A minibinder on the helices of a glutamyl-tRNA reductase dimerisation domain

The surface covered by the binder was made mostly of helices, with a short stretch of loop at the end of the chain, and it mixed nonpolar side chains with polar and charged ones. It belonged to a tetrapyrrole biosynthesis protein from Cyanophyceae that contains a glutamyl-tRNA reductase dimerisation domain.

Target sequence: MDDLKAVVAQNQESRRRIAQEAEGLLEEESEAFDVWLRSLETVTTISCLRDKIETIREQELEKALSRLGSEFAEKHQEVIEALTRGIVNKILHDPMVQLRAQQDVEARRRCMQTLQMLFNLDVEELFS

Starting binder, 79 residues: SEDDEERREELIERARDLLVEMVPGGRPLRRKLHDNADDDDDDGDDSSDEFSDFIEELIRELRGHMDKLKVILEILLDP

Predicted complex (target, then binder):
Amino acid sequence: MDDLKAVVAQNQESRRRIAQEAEGLLEEESEAFDVWLRSLETVTTISCLRDKIETIREQELEKALSRLGSEFAEKHQEVIEALTRGIVNKILHDPMVQLRAQQDVEARRRCMQTLQMLFNLDVEELFS
Amino acid sequence: SEDDEERREELIERARDLLVEMVPGGRPLRRKLHDNADDDDDDGDDSSDEFSDFIEELIRELRGHMDKLKVILEILLDP
Repeated sequence: MDDLKAVVAQNQESRRRIAQEAEGLLEEESEAFDVWLRSLETVTTISCLRDKIETIREQELEKALSRLGSEFAEKHQEVIEALTRGIVNKILHDPMVQLRAQQDVEARRRCMQTLQMLFNLDVEELFS
Repeated sequence: SEDDEERREELIERARDLLVEMVPGGRPLRRKLHDNADDDDDDGDDSSDEFSDFIEELIRELRGHMDKLKVILEILLDP
């Protein structure tokens, strides 16, 4: 009888302590997630950058194809387009690797603000 | 509490939907040439969009947060 009460009391205390630790972990992860969510403006910035670069790529491709004449352009359009995509990808590779590797949410946000300024991006706030 | 958990799940779902929408759906229109494309295109990453790679990293980070929250919630909800 007394031994059973002691085991029950130990189990109840262990469960309470585990619940308190889990509640603390939930609060920490919730705060970390809220901070991470604020960094989602990076998605808007990256999308605007992608769209601006893609627009430039398409415009320069069309200019090149127009200068080649319709017969030559139709025959070689896929190779020329692959060239334009290859150039864009090679220029962007190192910057994008560095951006992906940035784990500091605030540093990543500052990088996005710099991109907005340097490329004159018009981005909208996601969670303001 | 239950309202806090519901809010977190809603935010996670919104973030996941936004990130999935930003991932490009199609492959680049690209034709492999026997001679030229292979020689000029040697970075190993040429078949994927650098922007898609960035978004996929964010999705991986979201999944990490979701996994942590799932474990914590299972501990709290386990009687």

All structures and effects on binding described here were a prediction model's estimates, presumably sensible but never measured. Each mutant was made from the best design up to that point, called the template, and compared with it.

The first mutant combined L18F in the binder's first helix with E50D and F51M in its second. The old residues had no reliable contacts, since the model could not place the starting binder with confidence. The mutant was predicted to bind worse and was dropped. Its position was also uncertain, so contacts offered no explanation.

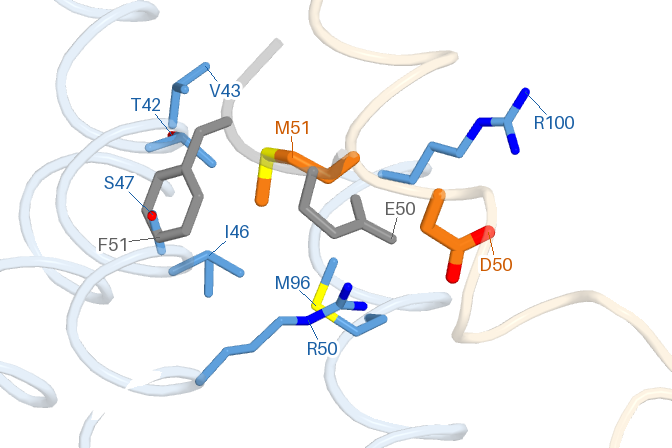
F51M and E50D near the target's Ile46, Met96 and Arg100, with the old binder laid onto the new pose, old side chains in gray, new ones in orange and target residues in blue. Here and below, any dashes link polar atoms that lie close in one sampled model; the discussion ignores those that don't recur across predictions.

Next came E21A in the first helix, L58K in the second and P79L at the binder's tip, again at positions without known partners. Together they were predicted to boost binding, and this mutant became the template. The binder now had a defined place. Lys58 lay against the target's Trp36 and Leu40 and hydrogen-bonded to its Ser39, despite the like charge of its Arg108 nearby. Leu79 met the target's Ile18 and Ala19, while Ala21 made no lasting contact. Either new contact site may have helped, but no swap could be credited alone.

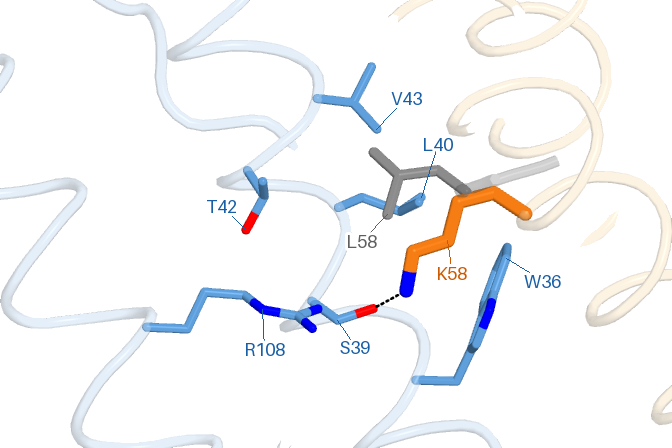
L58K beside the target's Trp36, Ser39, Leu40 and Arg108.

R14W replaced a first-helix arginine that hydrogen-bonded to the backbone of the target's Leu126 and leaned on its Phe127. The result was a large predicted loss, and the binder could no longer be placed reliably. Arginine's long, flexible side chain can offer both nonpolar contact and a hydrogen bond, and a rigid indole probably could not do both here.

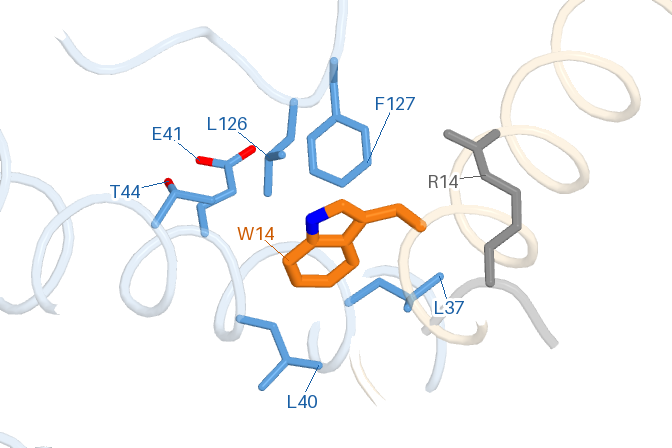
R14W with the target's Leu40, Leu126 and Phe127.

F54I changed a second-helix phenylalanine nestled among the target's Thr42, Val43, Met96 and Arg100. By the model, the mutant was far less likely to bind, and its position became uncertain. Isoleucine is nonpolar too, but shorter and branched, so it presumably could not fill the space that the flat ring had occupied.

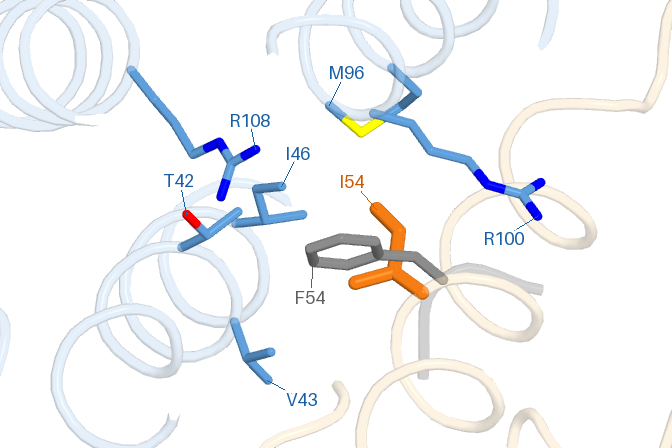
F54I among the target's Thr42, Val43, Met96 and Arg100.

One turn along the same helix, E57I replaced a glutamate that formed a salt bridge with the target's Arg100. This was predicted to diminish binding sharply, and no dependable arrangement of the complex emerged. Isoleucine cannot pair with a positive charge, which suggested that the salt bridge had helped hold the helix in place.

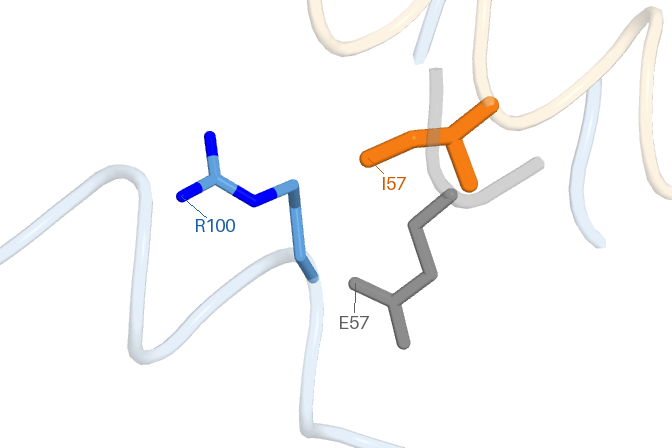
E57I opposite the target's Arg100.

L73M altered a leucine late in the second helix that had no consistent partner on the target. The swap brought a predicted gain and was carried into the template. Met73 reached the target's Leu26. Its longer, unbranched side chain probably spanned a gap that leucine could not, while keeping the nonpolar character that suited this neighbor.

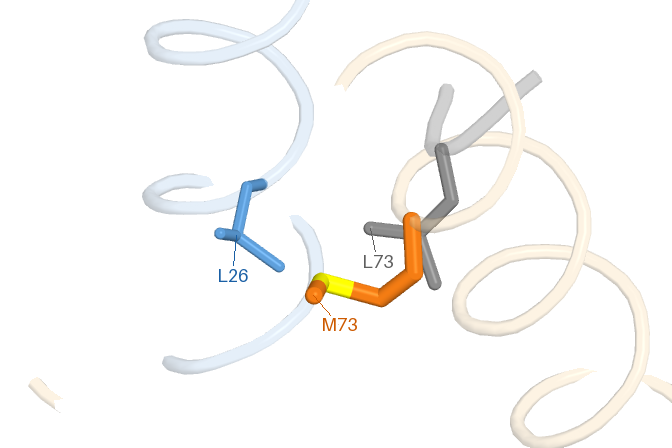
L73M next to the target's Leu26.

H65R replaced a second-helix histidine that hydrogen-bonded to the target's Glu29 and rested against that residue, Ala32, Phe33 and Trp36. The mutant was predicted to bind much worse. Yet Arg65 formed a salt bridge with Glu29 and kept the other neighbors, so the contacts did not explain the result. A compact ring may simply have fitted better beside the target's aromatic side chains.

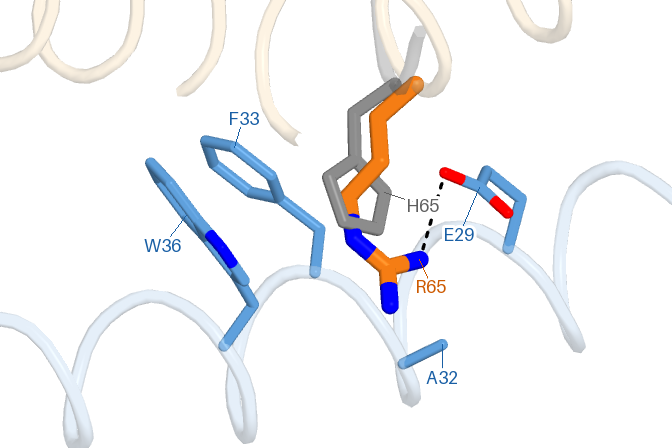
H65R with the target's Glu29, Ala32, Phe33 and Trp36.

Early in the first helix, R7Q changed an arginine that donated a hydrogen bond to the backbone of the target's Ser128. A large predicted loss followed. Gln7 found no regular partner, and elsewhere the binder's Leu18 parted from the target's Thr44, and its Met73 from the target's Leu26. The shorter, neutral side chain may have released the end of the target chain and let the whole binder shift.

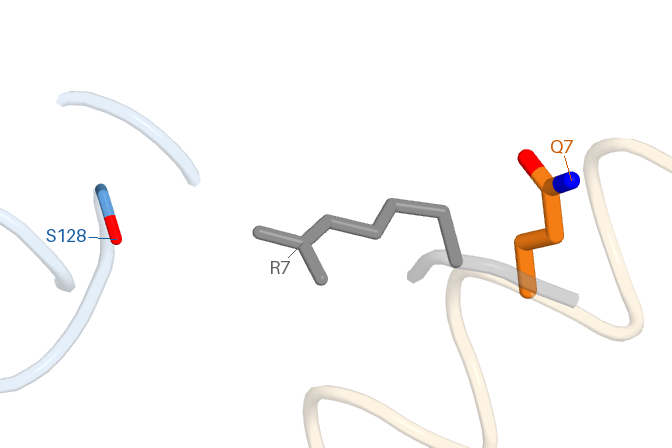
R7Q near the target's Ser128.

K58H exchanged the lysine that, in this template, touched the target's Trp36 and hydrogen-bonded to its Ser39. The model made this mutant far less likely to bind and could not settle on a position for it. Histidine likely lacked the reach to lie along the tryptophan and still present a polar group to the serine. This supported a role for Lys58 in the earlier triple swap.

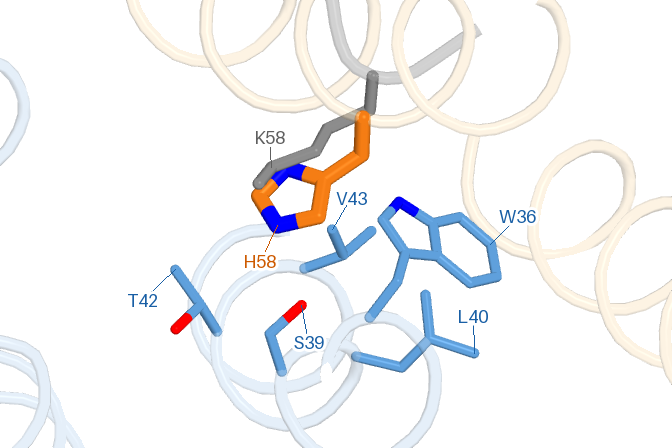
K58H beside the target's Trp36, Ser39 and Leu40.

F54H put a different ring in place of the binder phenylalanine that contacted the target's Thr42, Val43, Met96 and Arg100. It was predicted to diminish binding greatly, and the binder's placement became unreliable. Histidine is flat but smaller and more polar. Taken with the isoleucine result, this implied that the site needed a ring that was both large and nonpolar.

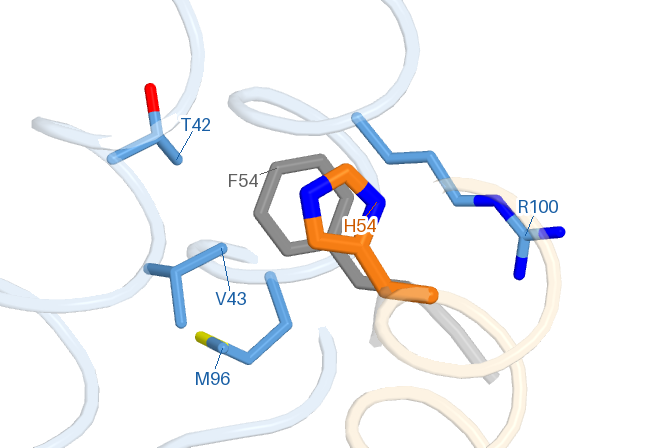
F54H among the target's Thr42, Val43, Met96 and Arg100.

Another mutant joined A15V, D46N and D49L. Ala15, in the binder's first helix, sat against the target's Trp36, whereas the loop residue Asp46 and the second-helix Asp49 had no persistent contacts. The combination was predicted to bind far worse. Val15 only grazed Trp36, and Asn46 and Leu49 found no partners. The binder's Lys58 gained a backbone hydrogen bond with Trp36, but its Arg8 lost the target's Ser30 and Phe33, and its Leu11 lost the target's Leu37. The bulkier valine may have pushed the first helix away, although it was not tried alone.

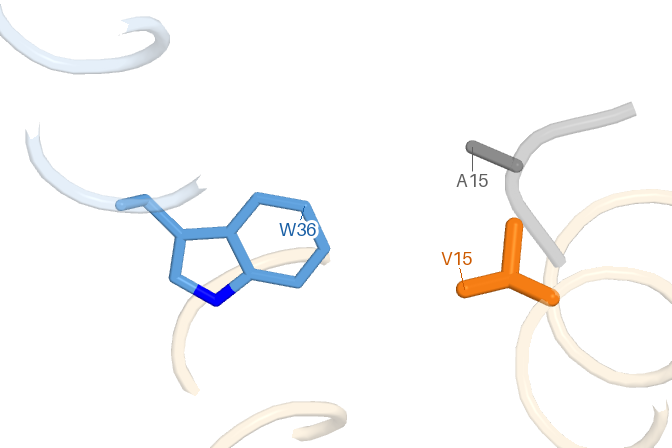
A15V by the target's Trp36, with the old binder laid onto the new pose.

L11V and L18K in the first helix were then combined with L79Q at the tip. Leu11 had touched the target's Leu37 and Phe127, Leu18 its Thr44 and Leu126, and Leu79 its Arg15, Ile18 and Ala19. The outcome was a predicted loss. Val11 kept its partners and added the target's Phe33. Lys18 stayed on Leu126 and traded Thr44 for a salt bridge with the target's Glu124, while Gln79 retained only Ala19. New contacts also appeared at the binder's Ala15, Leu62 and Ile75. These additions perhaps failed to offset making two nonpolar positions polar, but the swaps could not be separated.

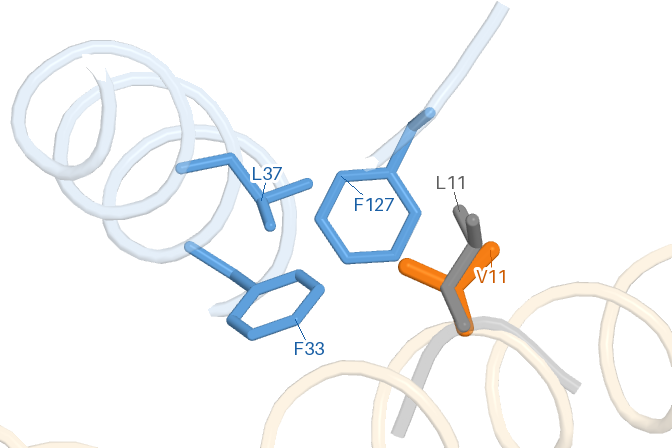
L11V with the target's Phe33, Leu37 and Phe127.

A15V was also tried with D46E and F54M. In the template, Ala15 met the target's Trp36, Asp46 was unengaged, and Phe54 lay among the target's Thr42, Val43, Met96 and Arg100. By the model, this mutant was much less likely to bind. Val15 lost Trp36, and Glu46 reached the target's His93. Met54 kept Val43 and Arg100 and added the target's Ile46, but gave up Thr42 and Met96. The binder's Arg8, Leu11 and Lys58 changed contacts just as in the other Val15 mutant. That repetition cast suspicion on the valine, though losing the ring at position 54 could also have mattered.

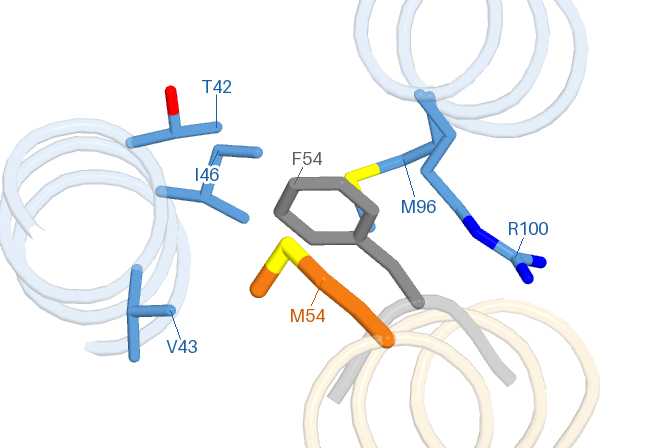
F54M among the target's Val43, Ile46, Met96 and Arg100.

E57W set a tryptophan where the binder's glutamate had paired with the target's Arg100. The predicted loss was large, and the model no longer docked the binder with any certainty. An indole can stack on an arginine, but here, as with isoleucine, an uncharged side chain apparently could not stand in for the carboxylate.

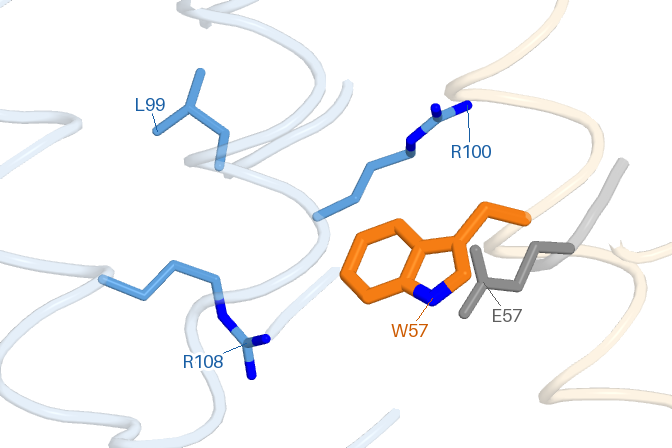
E57W near the target's Leu99, Arg100 and Arg108.

D49Y, F54I and L79Y were made together. The binder's Asp49 had no stable partner, its Phe54 contacted the target's Thr42, Val43, Met96 and Arg100, and its Leu79 the target's Arg15, Ile18 and Ala19. The mutant was predicted to bind far worse and had no trustworthy placement. F54I alone had done the same, so the tyrosines evidently did not compensate, and their own effects remained unknown.

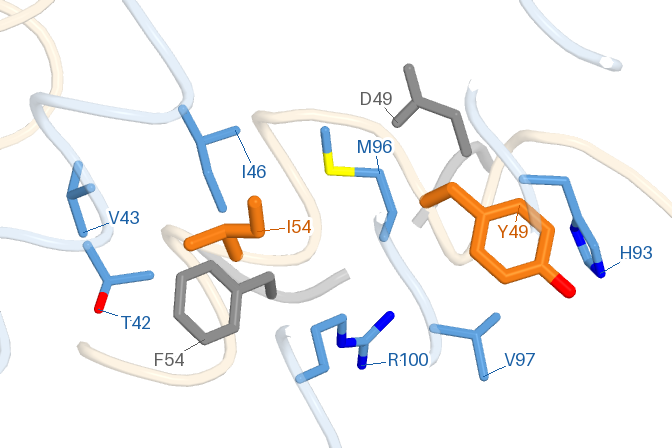
F54I and D49Y with the target's Val43, His93, Met96 and Arg100.

L62V shortened a second-helix leucine that rested on the target's Trp36. This small change was predicted to diminish binding severely, leaving the binder's position in doubt. Valine probably fell short of the indole, and its branching next to the backbone also suits a helix less well.

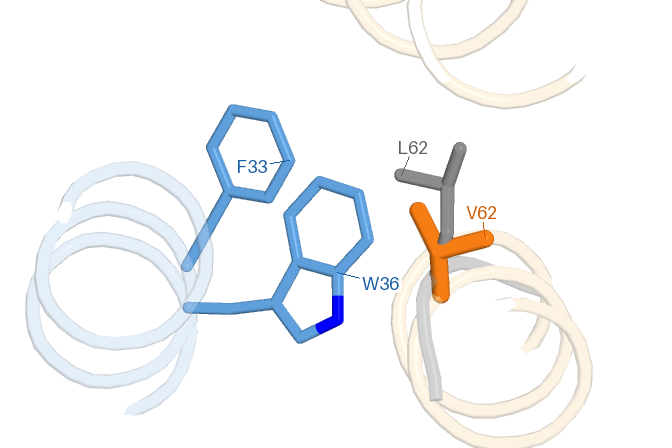
L62V beside the target's Phe33 and Trp36.

F51R, E57N and I75T all lay in the second helix. Phe51 had touched the target's Ile46, Ser47, Arg50 and Met96, Glu57 had paired with its Arg100, and Ile75 had just brushed its Ile18 and Ala22. The mutant was far less likely to bind, by the model, and could not be positioned reliably. Removing the charge at position 57 fitted the earlier losses there. An arginine at 51 might also have been repelled by the target's Arg50, but the causes could not be told apart.

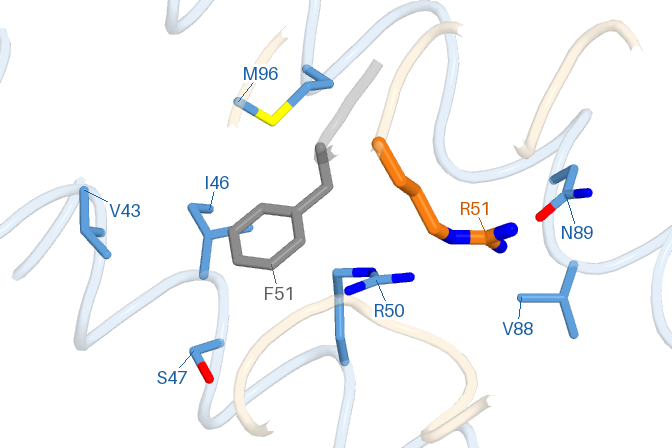
F51R near the target's Ile46, Arg50 and Met96, with the mutant laid onto the template's pose.

M22Q replaced a first-helix methionine that lay against the target's Val43 and Ser47. It was predicted to boost binding and was kept. Gln22 preserved the contact with Val43 and hydrogen-bonded to that serine, and the binder's Leu18 now reached Val43 as well. Glutamine is close to methionine in length, so it likely kept the fit while giving the serine hydroxyl a polar partner.

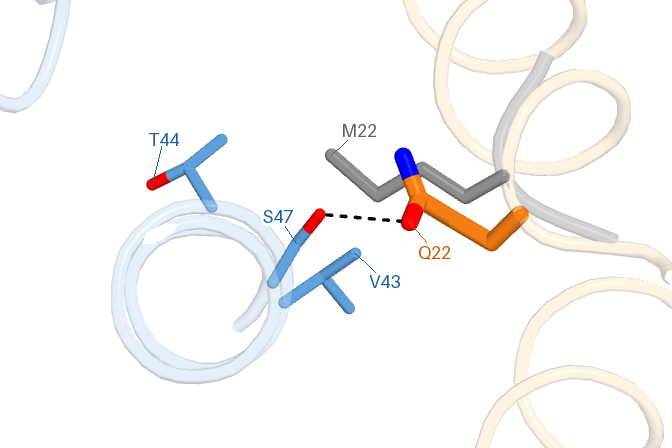
M22Q with the target's Val43, Thr44 and Ser47.

This mutant was the best design overall. It carried E21A, M22Q, L58K, L73M and P79L, had a confidently modelled interface, and was predicted to bind far better than the starting binder.

Final binder: SEDDEERREELIERARDLLVAQVPGGRPLRRKLHDNADDDDDDGDDSSDEFSDFIEEKIRELRGHMDKLKVIMEILLDL

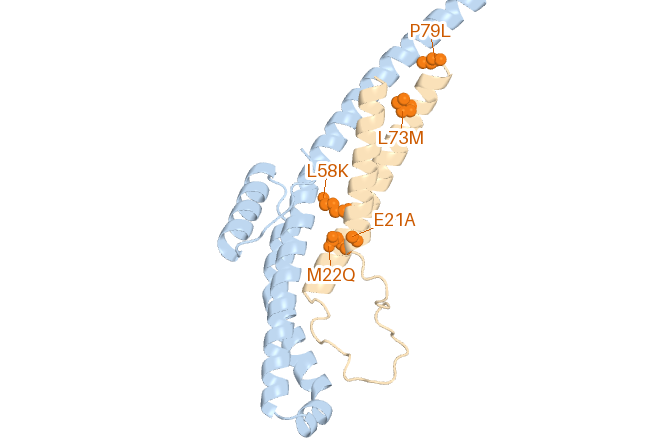
The final complex, with the target in pale blue, the binder in pale orange and the side chains that differ from the start as orange spheres.

The predictions favored a binder that surrounded the target's Trp36 with a long lysine at position 58, a leucine at 62, a histidine at 65 and, less certainly, a small alanine at 15. They favored phenylalanine at 54, between the target's Val43 and Met96, and glutamate at 57 facing its Arg100. Arginines at 14 and 7 were preferred near the end of the target chain, although Arg7 was not among the final design's contacts. At the margins, methionine at 73 suited the target's Leu26, and glutamine at 22 its Ser47. The binder's Leu11, Leu18, Phe51 and Leu79 added nonpolar contact but were never changed singly.

The predictions argued against shortening the side chains at 58 and 62, replacing the phenyl ring at 54, or removing the charges at 7, 14 and 57. Neither mutant that gained a salt bridge, at 65 or at 18, brought a predicted gain. The single swaps that the model favored added a well-matched contact and left the existing anchors intact.